# Designing a minibinder against an archaeal muconolactone isomerase domain-containing protein

The target is a muconolactone isomerase domain-containing protein from Archaea.

Target sequence: MDFLVLMKLSEEGVGETVEENRNILEKLIIPSIEELEKMEKKNMVRGGFFEGQRSAAFIFSVSSGEELDDILAALPISAVFGMESIPIESIGDALERDRKALESLRKA

Starting binder sequence: MRRKFSFNPKIIRLIIKILVKGENSEELAEELVEEIKRAGLKNRFYKKALLRVFRKNSNAYRELEEYYR

In silico complex, binder last:
Amino acid sequence: MDFLVLMKLSEEGVGETVEENRNILEKLIIPSIEELEKMEKKNMVRGGFFEGQRSAAFIFSVSSGEELDDILAALPISAVFGMESIPIESIGDALERDRKALESLRKA
Amino acid sequence: MRRKFSFNPKIIRLIIKILVKGENSEELAEELVEEIKRAGLKNRFYKKALLRVFRKNSNAYRELEEYYR
């Protein structure tokens, strides 16, 4: 099953000092990106962070929405990024569905 | 279905104090538990994301664990 995941940094996740931003990077951001890289090497995720923005788009290939939620909740970045997951229908499934819909309309 | 997960500003600020600023007092931890309960963050995603913020041997951790049962 494929899901589109959109992530956006919350305003409160921006540090007020250089030291705070360094700690956010070290403790939250980099460990999360390292985990995403491991999953990418296993072909579980593809996508990336938008250039010049604190947001990202990924497509996750998982066995269920519950597995996806567990993966996302385990990322330290979940503390400071809002996340949205959207199920994706494959092109093949969409084509099959719409061919059946056309067939139904022809019988009318 | 679309699913959205996020924390309100007060919860984010408490998490930052605990995880980033190192201000991990029992007082802050208990305040965070109260805010989690007040916000009604009681699904599987929130349980997994939030329990790891707390020290496993703390009263706050046990209280939050009970909230999620």

All structures and binding outcomes here are computed predictions, not measurements.

## Mutant 1: Asparagine in place of Lys21

Lys21, in the binder's first helix, lies against the target's Glu20 and forms a salt bridge with it. Asparagine in its place is predicted to improve binding.

Asn21 stays against Glu20 and makes a hydrogen bond instead. The binder's Arg13 gains a salt bridge to that glutamate and a contact with target Glu16, while binder Ile16 also reaches Glu20. The shorter, neutral side chain may let its neighbors engage this acidic patch. The swap is carried forward.

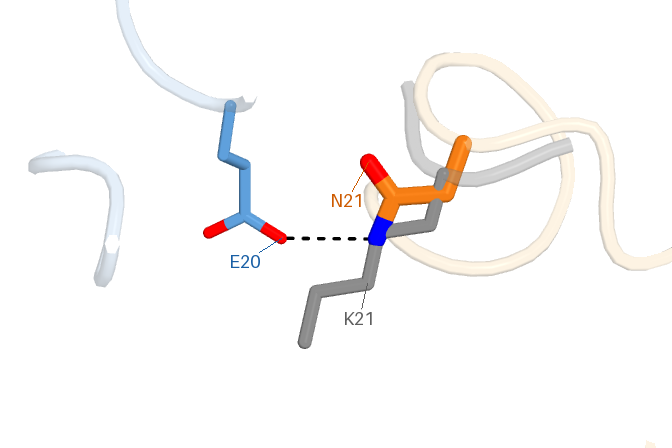
Asparagine (orange) in place of Lys21 (gray), with the target's Glu20 in blue. The close-ups each come from a single predicted structure, whose polar contacts are dashed; the discussion ignores those that don't recur across predictions.

## Mutant 2: Isoleucine in place of Arg2

Arg2, in the binder's opening loop, touches the target's Glu84 and Ile86 and pairs its charge with Glu84. Isoleucine is modeled here, and it appears to leave binding unaffected.

Ile2 touches both residues, but the salt bridge goes, as does a hydrogen bond from binder Arg3 to target Ser85. The charge pair probably contributes little, as is common where water competes for the charges. Arg2 stays.

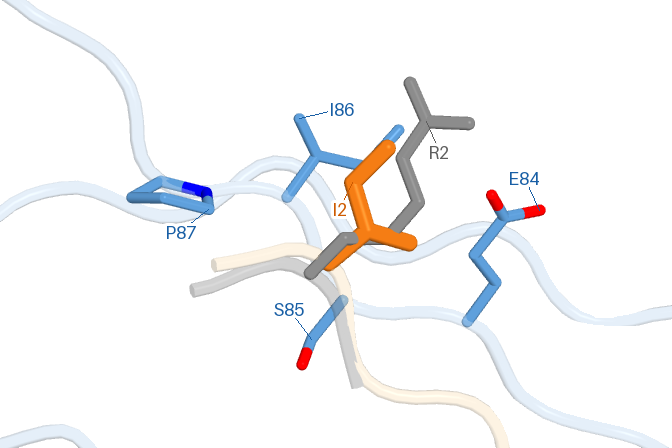
Isoleucine in place of Arg2, beside the target's Glu84, Ser85, Ile86 and Pro87.

## Mutant 3: Valine in place of Ile16

Ile16, in the binder's first helix, rests against the target's Glu20 and Val80. The valine form is predicted to perform on a par with the best design so far.

One carbon shorter, Val16 keeps Glu20 but loses Val80. The binder's Arg13 now touches target Glu12 and hydrogen-bonds to its backbone, which may offset the loss. Ile16 is retained.

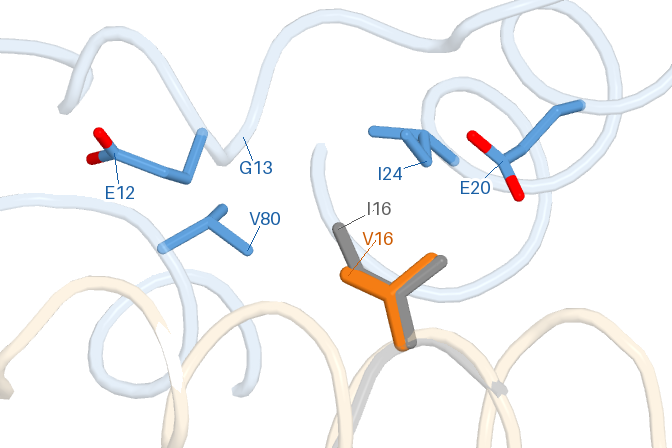
Valine in place of Ile16, with target residues including Glu12, Glu20 and Val80.

## Mutant 4: Methionine in place of Phe7

Phe7, in the loop after the binder's strand, contacts the target's Ala79. Methionine in its place has essentially no effect on predicted binding.

Met7 preserves that contact, and the binder's Ile15 also settles against Ala79. A long, flexible hydrophobic side chain seems able to stand in for the aromatic ring. The swap is not kept.

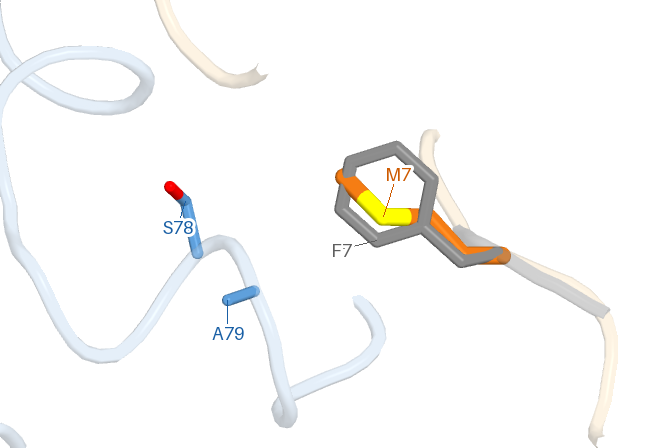
Methionine in place of Phe7, near the target's Ser78 and Ala79.

## Mutant 5: Serine in place of Phe5

Phe5, on the binder's strand, leans against the target's Asp69 and shares a backbone hydrogen bond with target Met83. What is modeled in this case is serine, and it appears to impair binding.

Ser5 keeps the backbone bond but loses Asp69, and binder Arg3 loses a hydrogen bond to target Ser85. Strand pairing alone seems insufficient: a small polar side chain cannot cover the surface that the ring does. Phe5 remains.

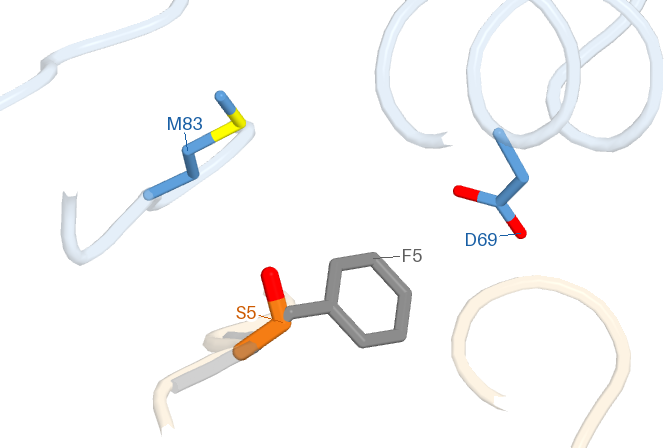
Serine in place of Phe5, with the target's Asp69 and Met83.

## Mutant 6: Glycine in place of Ala29

Ala29 sits in the binder's second helix and makes no lasting contact with the target. The glycine form is expected to bind about as well as the best design so far.

Gly29 makes no lasting contact either. Glycine generally destabilizes helices, but any such cost does not show in this outcome. The design keeps alanine.

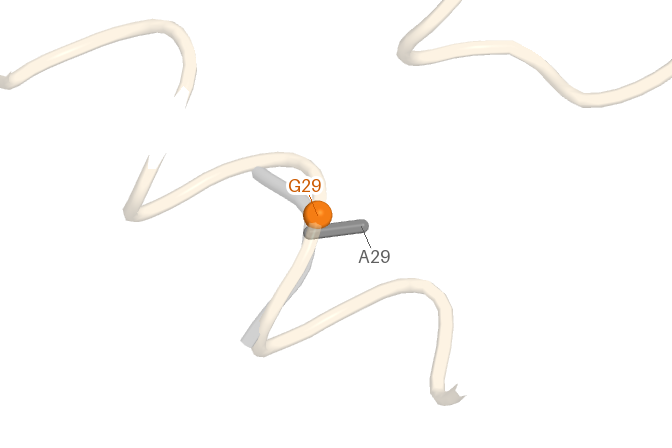
Glycine in place of Ala29, with no target residue near enough to be drawn.

## Mutant 7: Alanine in place of Phe7

The binder's loop residue Phe7 lies against the target's Ala79. Alanine in its place is predicted to weaken binding.

Ala7 only grazes Ala79. Contacts along the binder's first helix shift: Ile12 gains target Val80, Ile15 gains target Ala79, and Ile16 trades Val80 for target Gly13. Binder Lys48 also loses target Asp70. Since methionine is tolerated and alanine is not, position 7 probably needs hydrophobic bulk, with or without a ring. Phe7 stays.

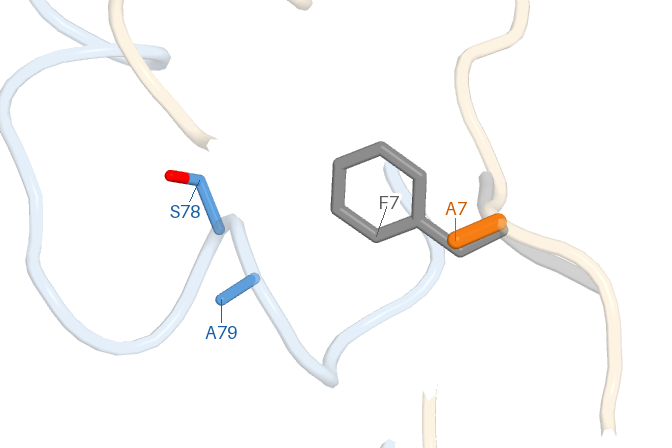
Alanine in place of Phe7, near the target's Ser78 and Ala79.

## Mutant 8: Leucine in place of Phe45

Phe45, in the binder's third helix, nestles among the target's Asp69, Leu72, Ala73 and Met83. Leucine is modeled here, and it appears to impair binding severely.

Of these partners, Leu45 keeps only Asp69. The binder's Phe5 exchanges Asp69 for target Ser78, and binder Arg3 loses a hydrogen bond to target Ser85. Although hydrophobic, leucine likely lacks the reach and broad face to fill this site between a target helix and strand. The swap is discarded.

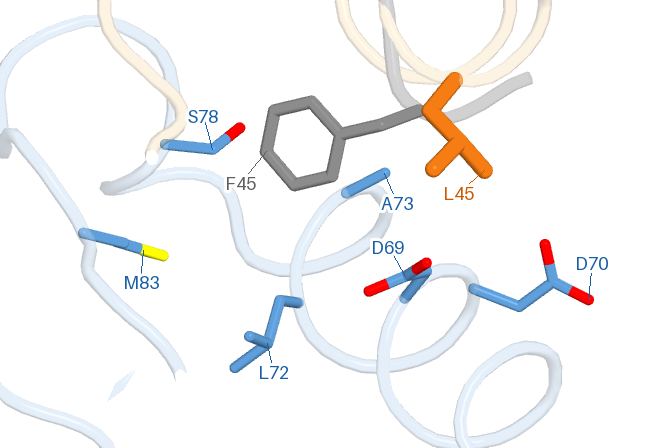
Leucine in place of Phe45, among target residues including Asp69, Leu72, Ala73 and Met83.

## Mutant 9: Glutamine in place of Arg13

Arg13, in the binder's first helix, touches the target's Glu16 and forms a salt bridge with its Glu20. The glutamine form is predicted to perform worse than the best design so far.

Gln13 loses both interactions and merely brushes target Glu12. Shorter and uncharged, it is presumably a poorer match for this cluster of glutamates. Arg13 is retained.

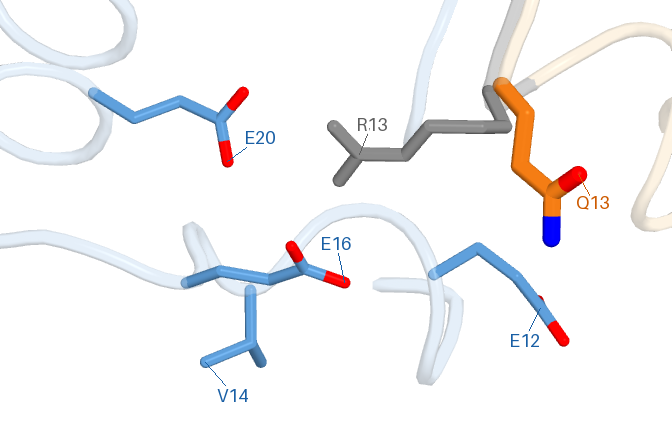
Glutamine in place of Arg13, with the target's Glu12, Val14, Glu16 and Glu20.

## Mutant 10: Lysine in place of Arg3

Arg3, on the binder's strand, makes a salt bridge with target Asp69 and hydrogen-bonds to the backbone of target Gly65. It also meets target Ser85 through backbone pairing and a further hydrogen bond. Lysine in its place has no clear effect on computed binding.

Lys3 keeps the salt bridge and backbone pairing. The other hydrogen bonds disappear, as does the contact of binder Phe45 with Asp69. Positive charge and strand pairing may be enough here. Arg3 remains.

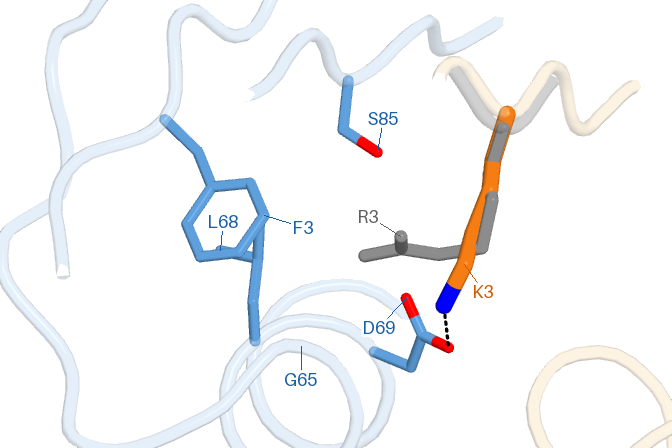
Lysine in place of Arg3, with target residues including Gly65, Asp69 and Ser85.

## Mutant 11: Phenylalanine in place of Ala49

Ala49, one helical turn from the binder's Phe45, touches the target's Ala73. What is modeled in this case is phenylalanine, and it appears to enhance binding.

Phe49 keeps Ala73 and extends to target Ser78 and Ala79, while binder Arg44 gains target Glu66. In exchange, binder Lys48 leaves Ala73, and binder Arg52 loses hydrogen bonds to the target backbone at Ala74 and Leu75. The surface buried by the ring probably outweighs these losses. Phe49 joins Asn21 in the best design so far.

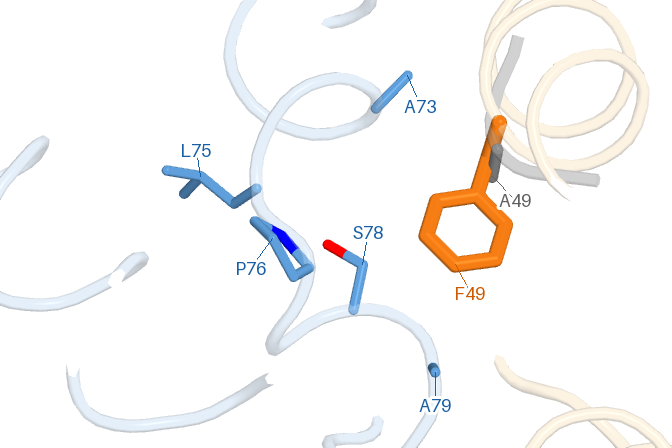
Phenylalanine in place of Ala49, with target residues including Ala73, Ser78 and Ala79.

## Mutant 12: Leucine in place of Ile15

Ile15, in the binder's first helix, makes only glancing contact with the target's Ala79. The leucine form is predicted to perform better than the best design so far.

Leu15 rests properly against Ala79. The two side chains are isomers, so shape is the likely cause: leucine branches farther from the backbone and also tends to suit helices better. Leu15 is carried forward with Asn21 and Phe49.

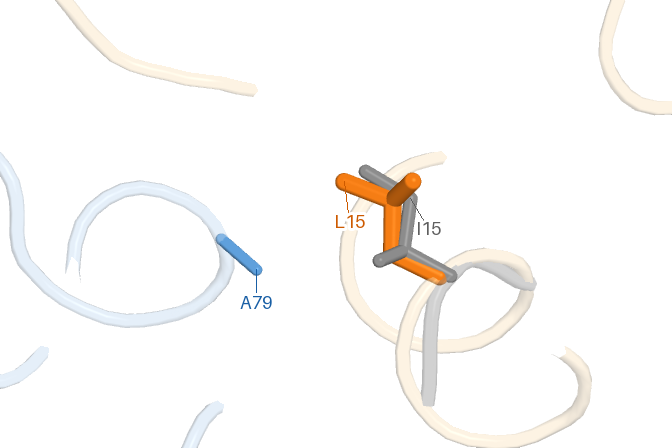
Leucine in place of Ile15, beside the target's Ala79.

## Mutant 13: Asparagine in place of Phe49

Phe49, in the binder's third helix, now spans the target's Ala73, Ser78 and Ala79. Asparagine in its place weakens predicted binding.

Asn49 touches Ala73 and hydrogen-bonds to its backbone and to Ser78, but loses Ala79. Among other shifts, binder Phe5 leaves the target's Leu72 and Met83 for Asp69. The new hydrogen bonds apparently do not repay the lost nonpolar contact. Phe49 stays.

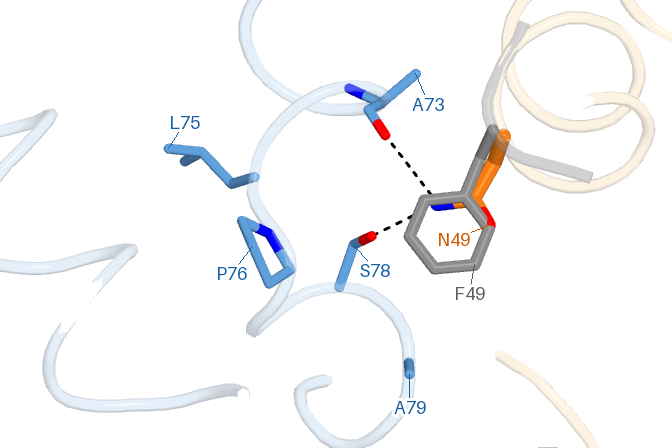
Asparagine in place of Phe49, with target residues including Ala73, Ser78 and Ala79.

## Mutant 14: Valine in place of Ile12

Ile12, in the binder's first helix, lies against the target's Glu12. Valine is modeled here, and it appears to leave binding unaffected.

Val12 makes the same contact, suggesting that isoleucine's extra carbon adds little at this site. The swap is not adopted.

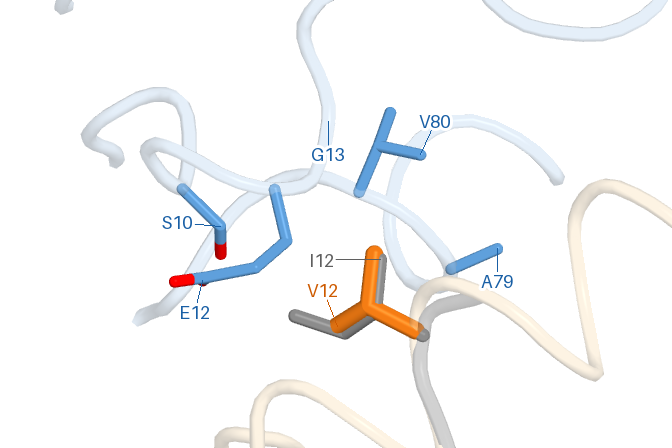
Valine in place of binder Ile12, with target residues including Glu12, Ala79 and Val80.

## Mutant 15: Valine in place of Phe49

The ring of binder Phe49 covers the target's Ala73, Ser78 and Ala79. The valine form is expected to bind less well than the best design so far.

Val49 reaches only Ala73. Binder Phe5 again trades the target's Leu72 and Met83 for Asp69, and binder Arg44 loses target Glu66. Alanine, asparagine and valine all fall short of phenylalanine, which suggests that size matters here and that hydrophobicity alone is not enough. Phe49 is retained.

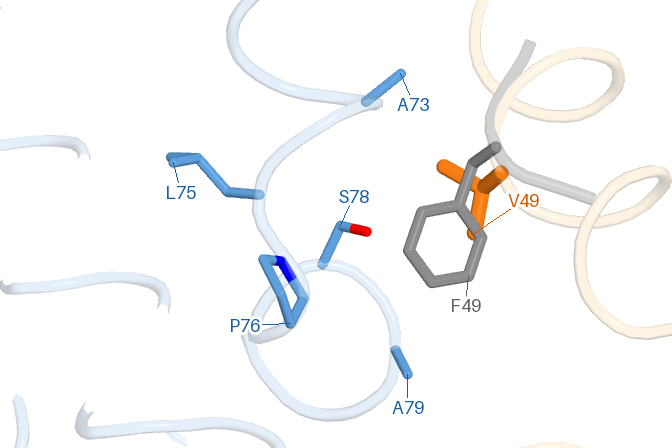
Valine in place of Phe49, with target residues including Ala73, Ser78 and Ala79.

## Mutant 16: Proline in place of Arg2

The binder's loop residue Arg2 contacts the target's Ile86 and Glu84, forming a salt bridge with the latter. Proline in its place has no appreciable effect on predicted binding.

Pro2 touches only Ile86. As with isoleucine, losing the charge costs little, so this position seems permissive. Arg2 remains.

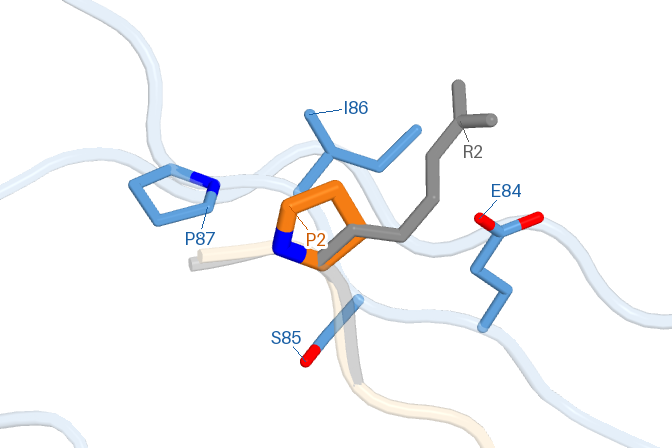
Proline in place of Arg2, beside the target's Glu84, Ser85, Ile86 and Pro87.

## The final design

The best design overall is mutant 12, with leucine in place of Ile15, asparagine in place of Lys21 and phenylalanine in place of Ala49. It is predicted to bind far better than the starting design, and its interface is modeled with confidence.

Final binder sequence: MRRKFSFNPKIIRLLIKILVNGENSEELAEELVEEIKRAGLKNRFYKKFLLRVFRKNSNAYRELEEYYR

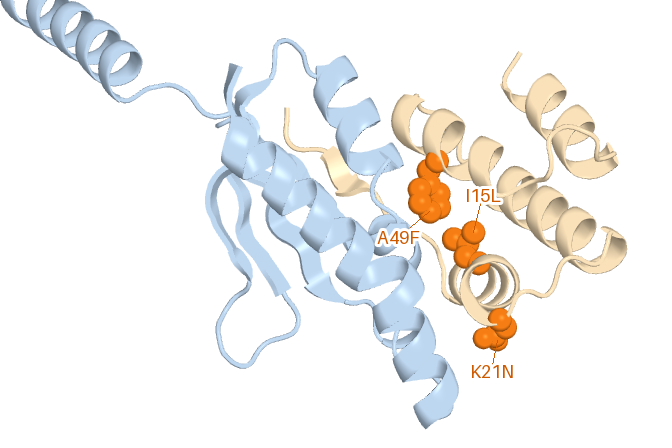
The final complex, with the target in pale blue, the binder in pale orange and the side chains that differ from the start as orange spheres.

## What this target wants from a binder

The predictions favor large hydrophobic side chains over the target surface formed by Leu72, Ala73, Ser78, Ala79 and Met83. Phenylalanine is preferred at binder positions 5, 45 and 49, with the largest loss seen on replacing Phe45. Around target Ala79, binder position 7 accepts phenylalanine or methionine, and position 15 does better with leucine than isoleucine.

They also favor positive charge facing particular acidic residues: arginine at binder position 13 for target Glu16 and Glu20, and arginine or lysine at position 3 for target Asp69. At position 21, however, neutral asparagine outperforms lysine. The binder's strand pairs with the target backbone at Met83 and Ser85, though no swap tests that pairing directly.

Binder positions 2, 12, 16 and 29 tolerate the swaps tried. The predictions argue against shrinking the side chains at 5, 7 or 49 to small ones, putting leucine at 45, removing the charge at 13, or trading the ring at 49 for hydrogen bonds.